Target, NUDIX pyrophosphatase: MFRDRGHPPVQVVTCFLRRRGRVLILRRSEKVGTFRCRWAGVSGLIERGERPLDTALKEIREETGLRATDVELVREGPALPVPRPNFLVHPFLFEVKRGRVRLDWEHSELRWIRPPELRRFGTVPGLAEALLSVLAGK

Starting minibinder: MYEEVKPIMLGRTAEIVDLFRTGRITEAQFDALMAPLIAEVQRIAAAAGAETERMLLLFLDRDLKRAYYKAKKAYYARRGLKYDYSQN

Every structure and every change in binding described here comes from computation, with nothing measured in a laboratory.

## Mutant 1

Q: How does the starting binder respond to L57M + R66H, both in helix 3?

A: It ranks far lower. Binder L57 originally rests against target G33 and T34, while R66 forms salt bridges with target E59, E63 and E106. The mutant cannot be placed reliably on the target, so its contacts offer no explanation. The starting design remains the current lead.

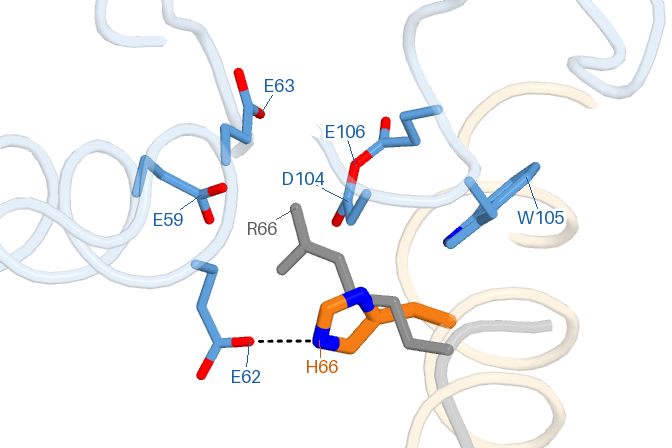
R66H near target E59, E63 and E106, with the old side chain gray, the new one orange and target residues blue. Throughout, dashed lines are the polar contacts of just the one model drawn; only those that persist from model to model count as bonds in the text.

## Mutant 2

Q: What does R62K do in helix 3?

A: Predicted binding is improved. The arginine pairs only with target E59, whereas the lysine also reaches E63 and E106 and hydrogen-bonds to the S43 backbone. Its compact charged tip probably fits this acidic cluster better. Although binder E51 and L58 lose contacts with target N86 and F87, R62K is carried forward.

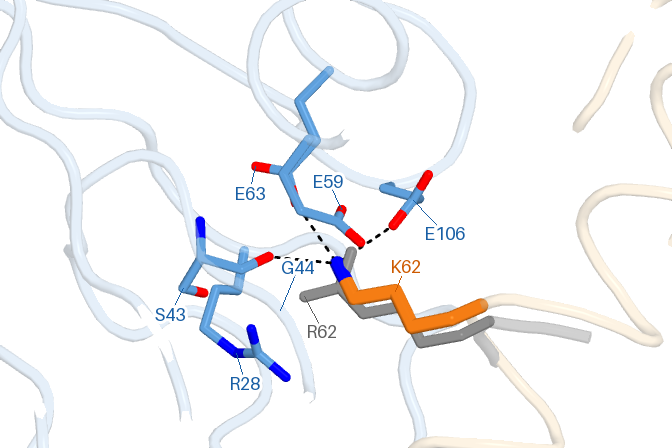
R62K with target S43, E59, E63 and E106.

## Mutant 3

Q: What follows from S86R, in the binder's C-terminal loop?

A: Predicted binding is essentially unchanged. The serine has no consistent contact, and the arginine only grazes target K31. Binder N88 loses its backbone hydrogen bond to K31 at no evident cost. The current lead stays.

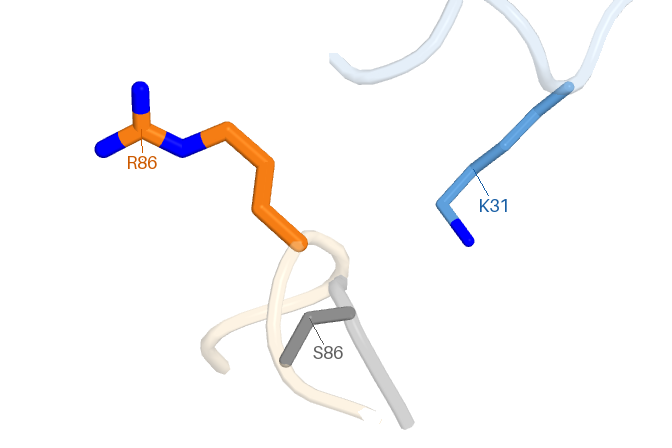
S86R beside target K31.

## Mutant 4

Q: How does M9F, in helix 1, compare with the current lead?

A: It ranks about the same. Neither side chain engages the target consistently, so the ring probably has nothing to add. The substitution is not kept.

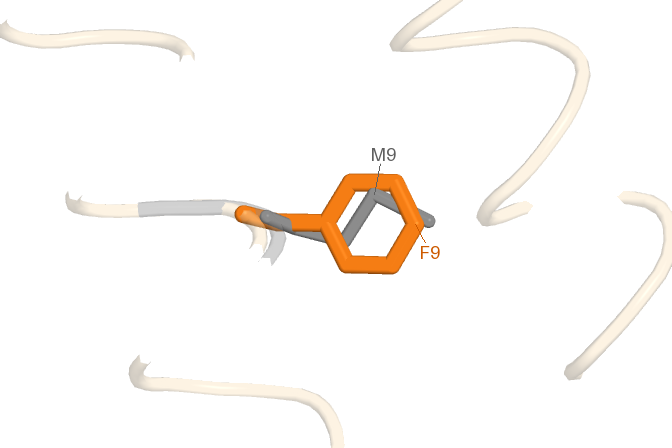
M9F, with no target residue near enough to be drawn.

## Mutant 5

Q: What happens with R66H alone?

A: Predicted binding is much weaker. The arginine bridges to target E59, E63 and E106 and lies against E62 and W105, but histidine keeps only the E62 contact. Binder K70 also loses its salt bridge to target E62. Short and mostly uncharged, histidine seems unable to serve this acidic cluster. R66 stays, and its loss could be enough to explain mutant 1.

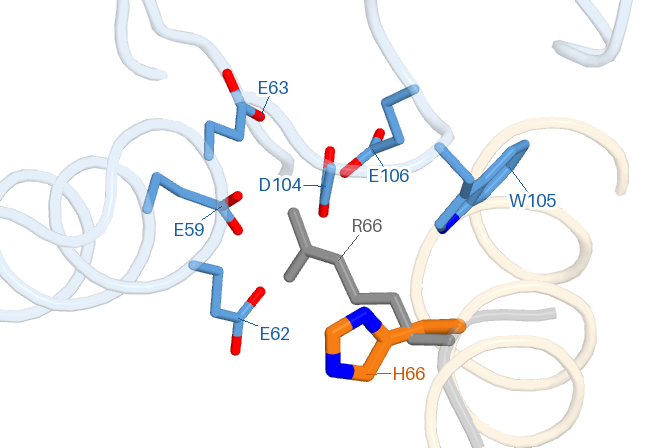
R66H with target E59, E62, E63, W105 and E106.

## Mutant 6

Q: What is the effect of E51Q + D63Y, both in helix 3?

A: The modelled interface improves greatly. Binder E51 lies against target H7 and P8, while Q51 touches H7 and V10 and hydrogen-bonds to N86 and the P8 backbone. Binder D63 sits close to the like charge of target E47, whereas Y63 leans on E47 and hydrogen-bonds to it. Relieving that repulsion plausibly helps, as may the glutamine's hydrogen bonds, but their shares cannot be separated. Both substitutions enter the current lead.

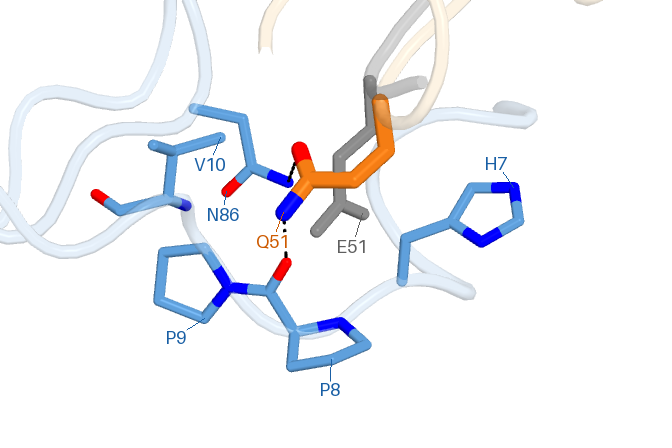
E51Q with target H7, P8, V10 and N86.

## Mutant 7

Q: How does E3D + K65H, in helices 1 and 3, fare?

A: This mutant ranks much lower. Binder E3 only brushes target R48, and D3 gains a salt bridge there. Histidine at 65 keeps the lysine's contact with target W105 but loses its hydrogen bond to the K31 backbone. That loss is the likelier cause, though neither substitution is tested alone. Both are dropped.

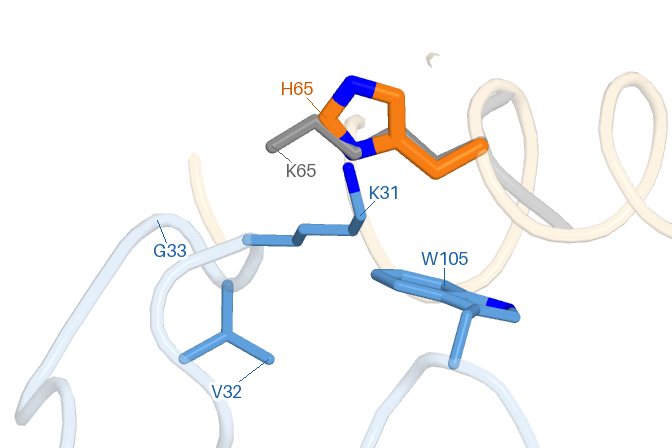
K65H with target K31 and W105.

## Mutant 8

Q: What comes of Y2R + Y69F, in helices 1 and 3?

A: Predicted binding is reduced. Binder Y2 hydrogen-bonds to target E47, but R2 finds no lasting partner, and binder K6 loses its salt bridge to E47 too. F69 meets target W105 as the tyrosine does. The loosened hold on E47 may be responsible, although other contacts also rearrange. The current lead stands.

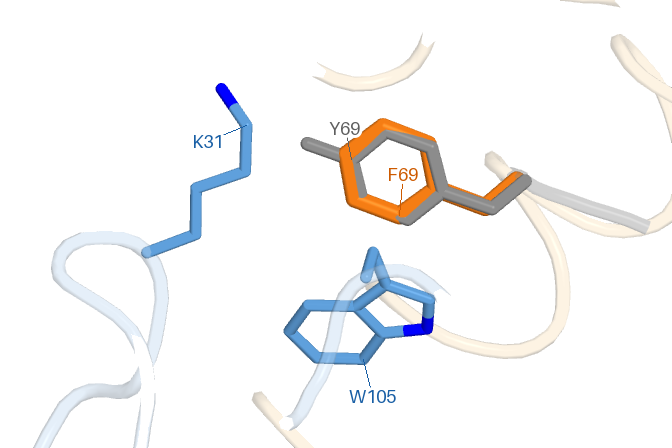
Y69F with target K31 and W105.

## Mutant 9

Q: What about G49P, in the loop before helix 3?

A: The ranking hardly moves. The glycine has no regular contact, and the proline only skims target H7. Binder Y2 and Q51 gain contacts with target E47 and P8 without clear benefit. The loop appears to tolerate proline's rigidity, but G49 stays.

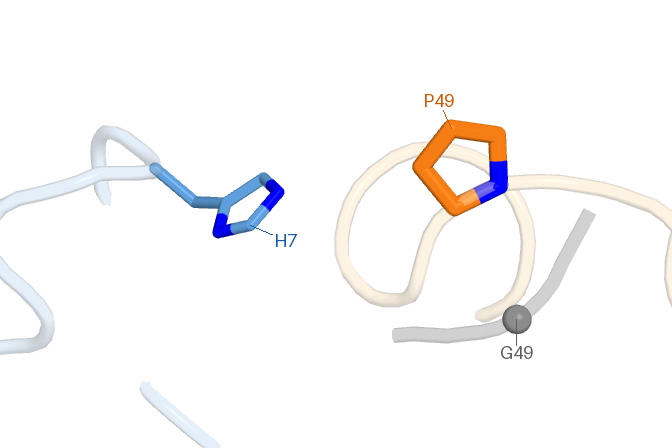
G49P beside target H7.

## Mutant 10

Q: Where does K62R + Y69I, both in helix 3, rank?

A: Far lower than the current lead. Binder R62 keeps the salt bridge to target E59 but gives up E63, E106 and S43, turning toward L45 and the like charge of K58. I69 still touches target W105, while binder Y2 and Y85 lose hydrogen bonds to target E47 and K31. Mutant 2 suggests that arginine explains part of the drop, and isoleucine may add to it. Neither is kept.

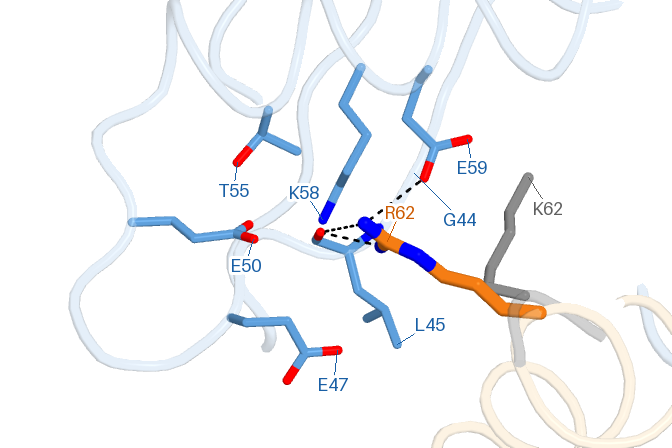
K62R with target L45, K58 and E59.

## Mutant 11

Q: What does E3Q + R66K do, in helices 1 and 3?

A: The modelled interface deteriorates sharply. Binder position 3 grazes target R48 either way. K66, like H66 earlier, touches only target E62, losing the arginine's salt bridges, and binder K70 again loses its own. Although R66K is not isolated, this suggests that charge alone is insufficient and that arginine's reach and broad tip matter. The pair is discarded.

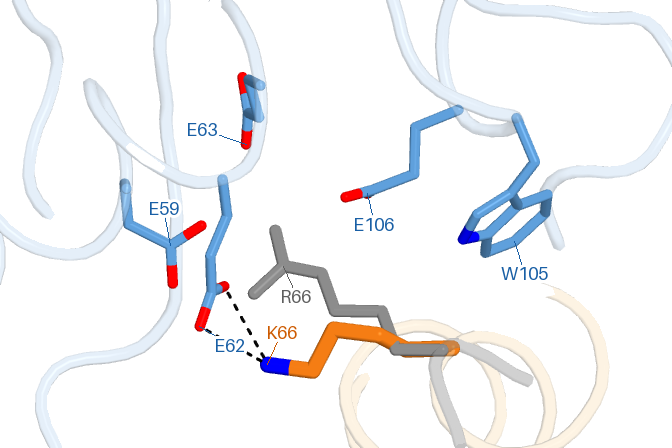
R66K with target E59, E62, E63 and E106.

## Mutant 12

Q: How does Q51F, early in helix 3, affect the design?

A: Predicted binding is weaker. Phenylalanine keeps the contacts with target H7 and V10, but its ring cannot make the glutamine's hydrogen bonds to N86 and the P8 backbone. A polar side chain seems better suited to this spot, and Q51 remains.

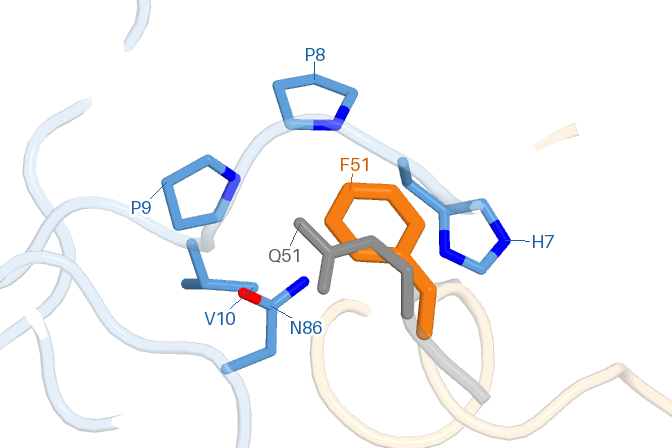
Q51F with target H7, P8, V10 and N86.

## Mutant 13

Q: What results from L57N + Y69L, both in helix 3?

A: Predicted binding is greatly reduced. Binder L57 sits against target T34, which the polar asparagine scarcely reaches. L69 still meets target W105, and binder Y85 gains a hydrogen bond to the W105 backbone. Losing a hydrophobic contact at 57 or an aromatic ring at 69 could matter, but the contacts do not settle which. The current lead is retained.

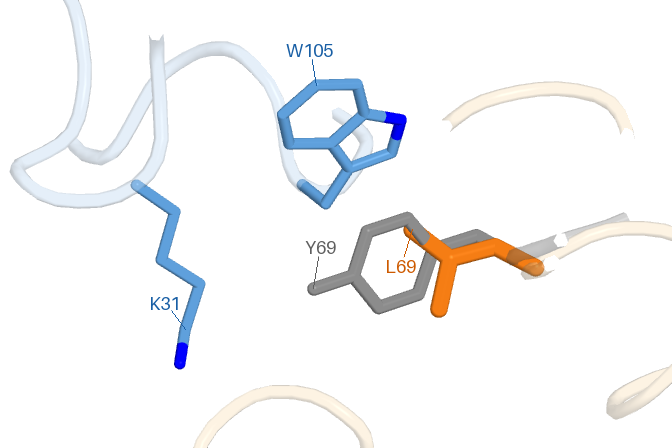
Y69L with target K31 and W105.

## Mutant 14

Q: How does the binder take D61Q + Y85W, in helix 3 and the C-terminal loop?

A: Predicted binding is stronger. Binder D61 touches target V32 and W105 and hydrogen-bonds to the G33 backbone, whereas Q61 merely brushes G33. W85 keeps the tyrosine's contacts with target D104 and W105 and rests against K31 in place of a backbone hydrogen bond.

The binder also shifts on the target. Its A50, Q51 and T52 gain contacts with target H7, P85 and V10, respectively, while Q51 and R54 lose hydrogen bonds to the target backbone. The larger ring or the new seating may explain the gain, so neither substitution gets sole credit. Both are carried forward.

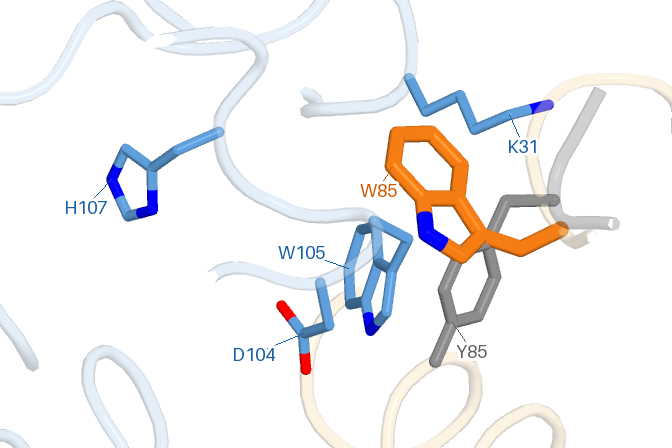
Y85W with target K31, D104 and W105.

## Mutant 15

Q: What is the outcome of F59M, in helix 3?

A: It ranks lower. Binder F59 covers a hydrophobic patch of target V12, G44, L45 and F87. Methionine keeps L45 and F87 and reaches V10, but leaves V12 and G44. Binder K62 also loses its salt bridge to target E63. The flat ring probably fills this patch better than a flexible chain, and F59 stays.

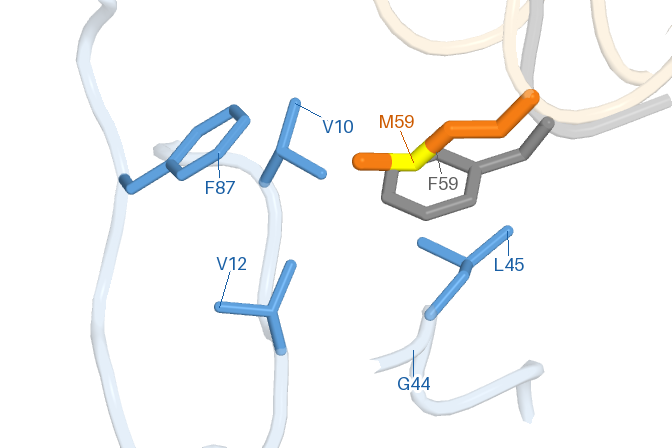
F59M with target V10, V12, G44, L45 and F87.

## Mutant 16

Q: What does M55F do, also in helix 3?

A: Predicted binding stays about level. Phenylalanine keeps the methionine's contacts with target T34, P85 and F87 and adds F35, but binder F59 loses touch with F87. Gain and loss may cancel, and M55 is kept.

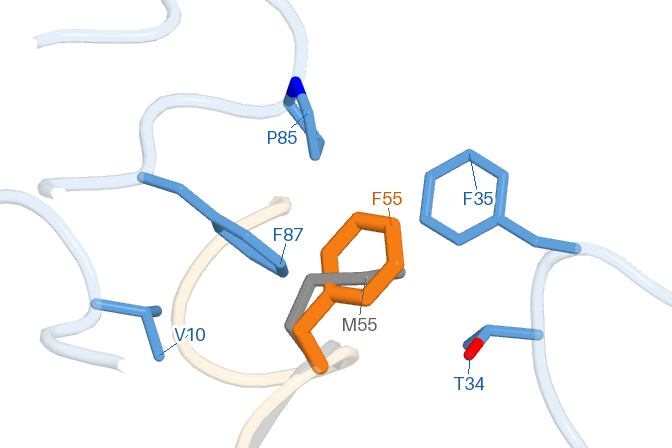
M55F with target T34, F35, P85 and F87.

## The final design

The best design is mutant 14, which carries E51Q + D61Q + R62K + D63Y + Y85W. It ranks far higher than the start, and its interface is predicted with confidence.

Final sequence: MYEEVKPIMLGRTAEIVDLFRTGRITEAQFDALMAPLIAEVQRIAAAAGAQTERMLLLFLQKYLKRAYYKAKKAYYARRGLKYDWSQN

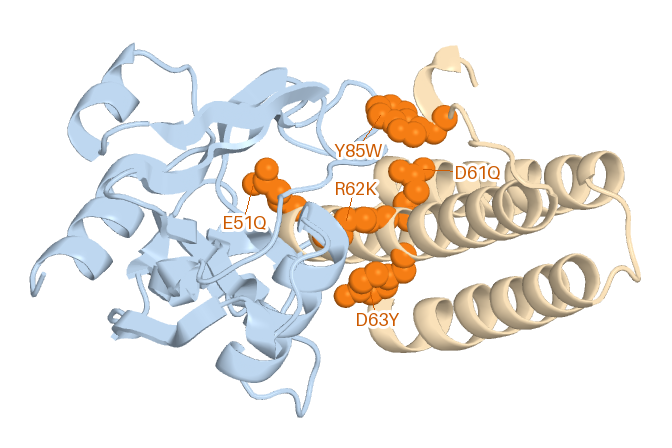
The final complex, with the target pale blue, the binder pale orange and side chains that differ from the start as orange spheres.

## What this target wants

The predictions favor a helix that presents specific positive side chains to target E59, E63 and E106: lysine at binder position 62 and arginine at 66. They disfavor arginine at 62, histidine at 66 and probably lysine at 66.

On the hydrophobic surface around target V12, L45 and F87, the predictions prefer phenylalanine to methionine at binder 59, while 55 accepts either. Binder 51 does better with glutamine than phenylalanine, although its contacts vary with the pose.

Other preferences rest on paired substitutions and are less certain. Near target E47, the predictions favor binder Y2 and Y63, and avoiding an acid at 63. Around target K31 and W105, they favor binder K65, Y69 and W85, the last accompanied by Q61. Binder L57 also seems worth keeping. The substitutions tried at binder 9, 49 and 86, which have little or no contact with the target, bring no predicted gain.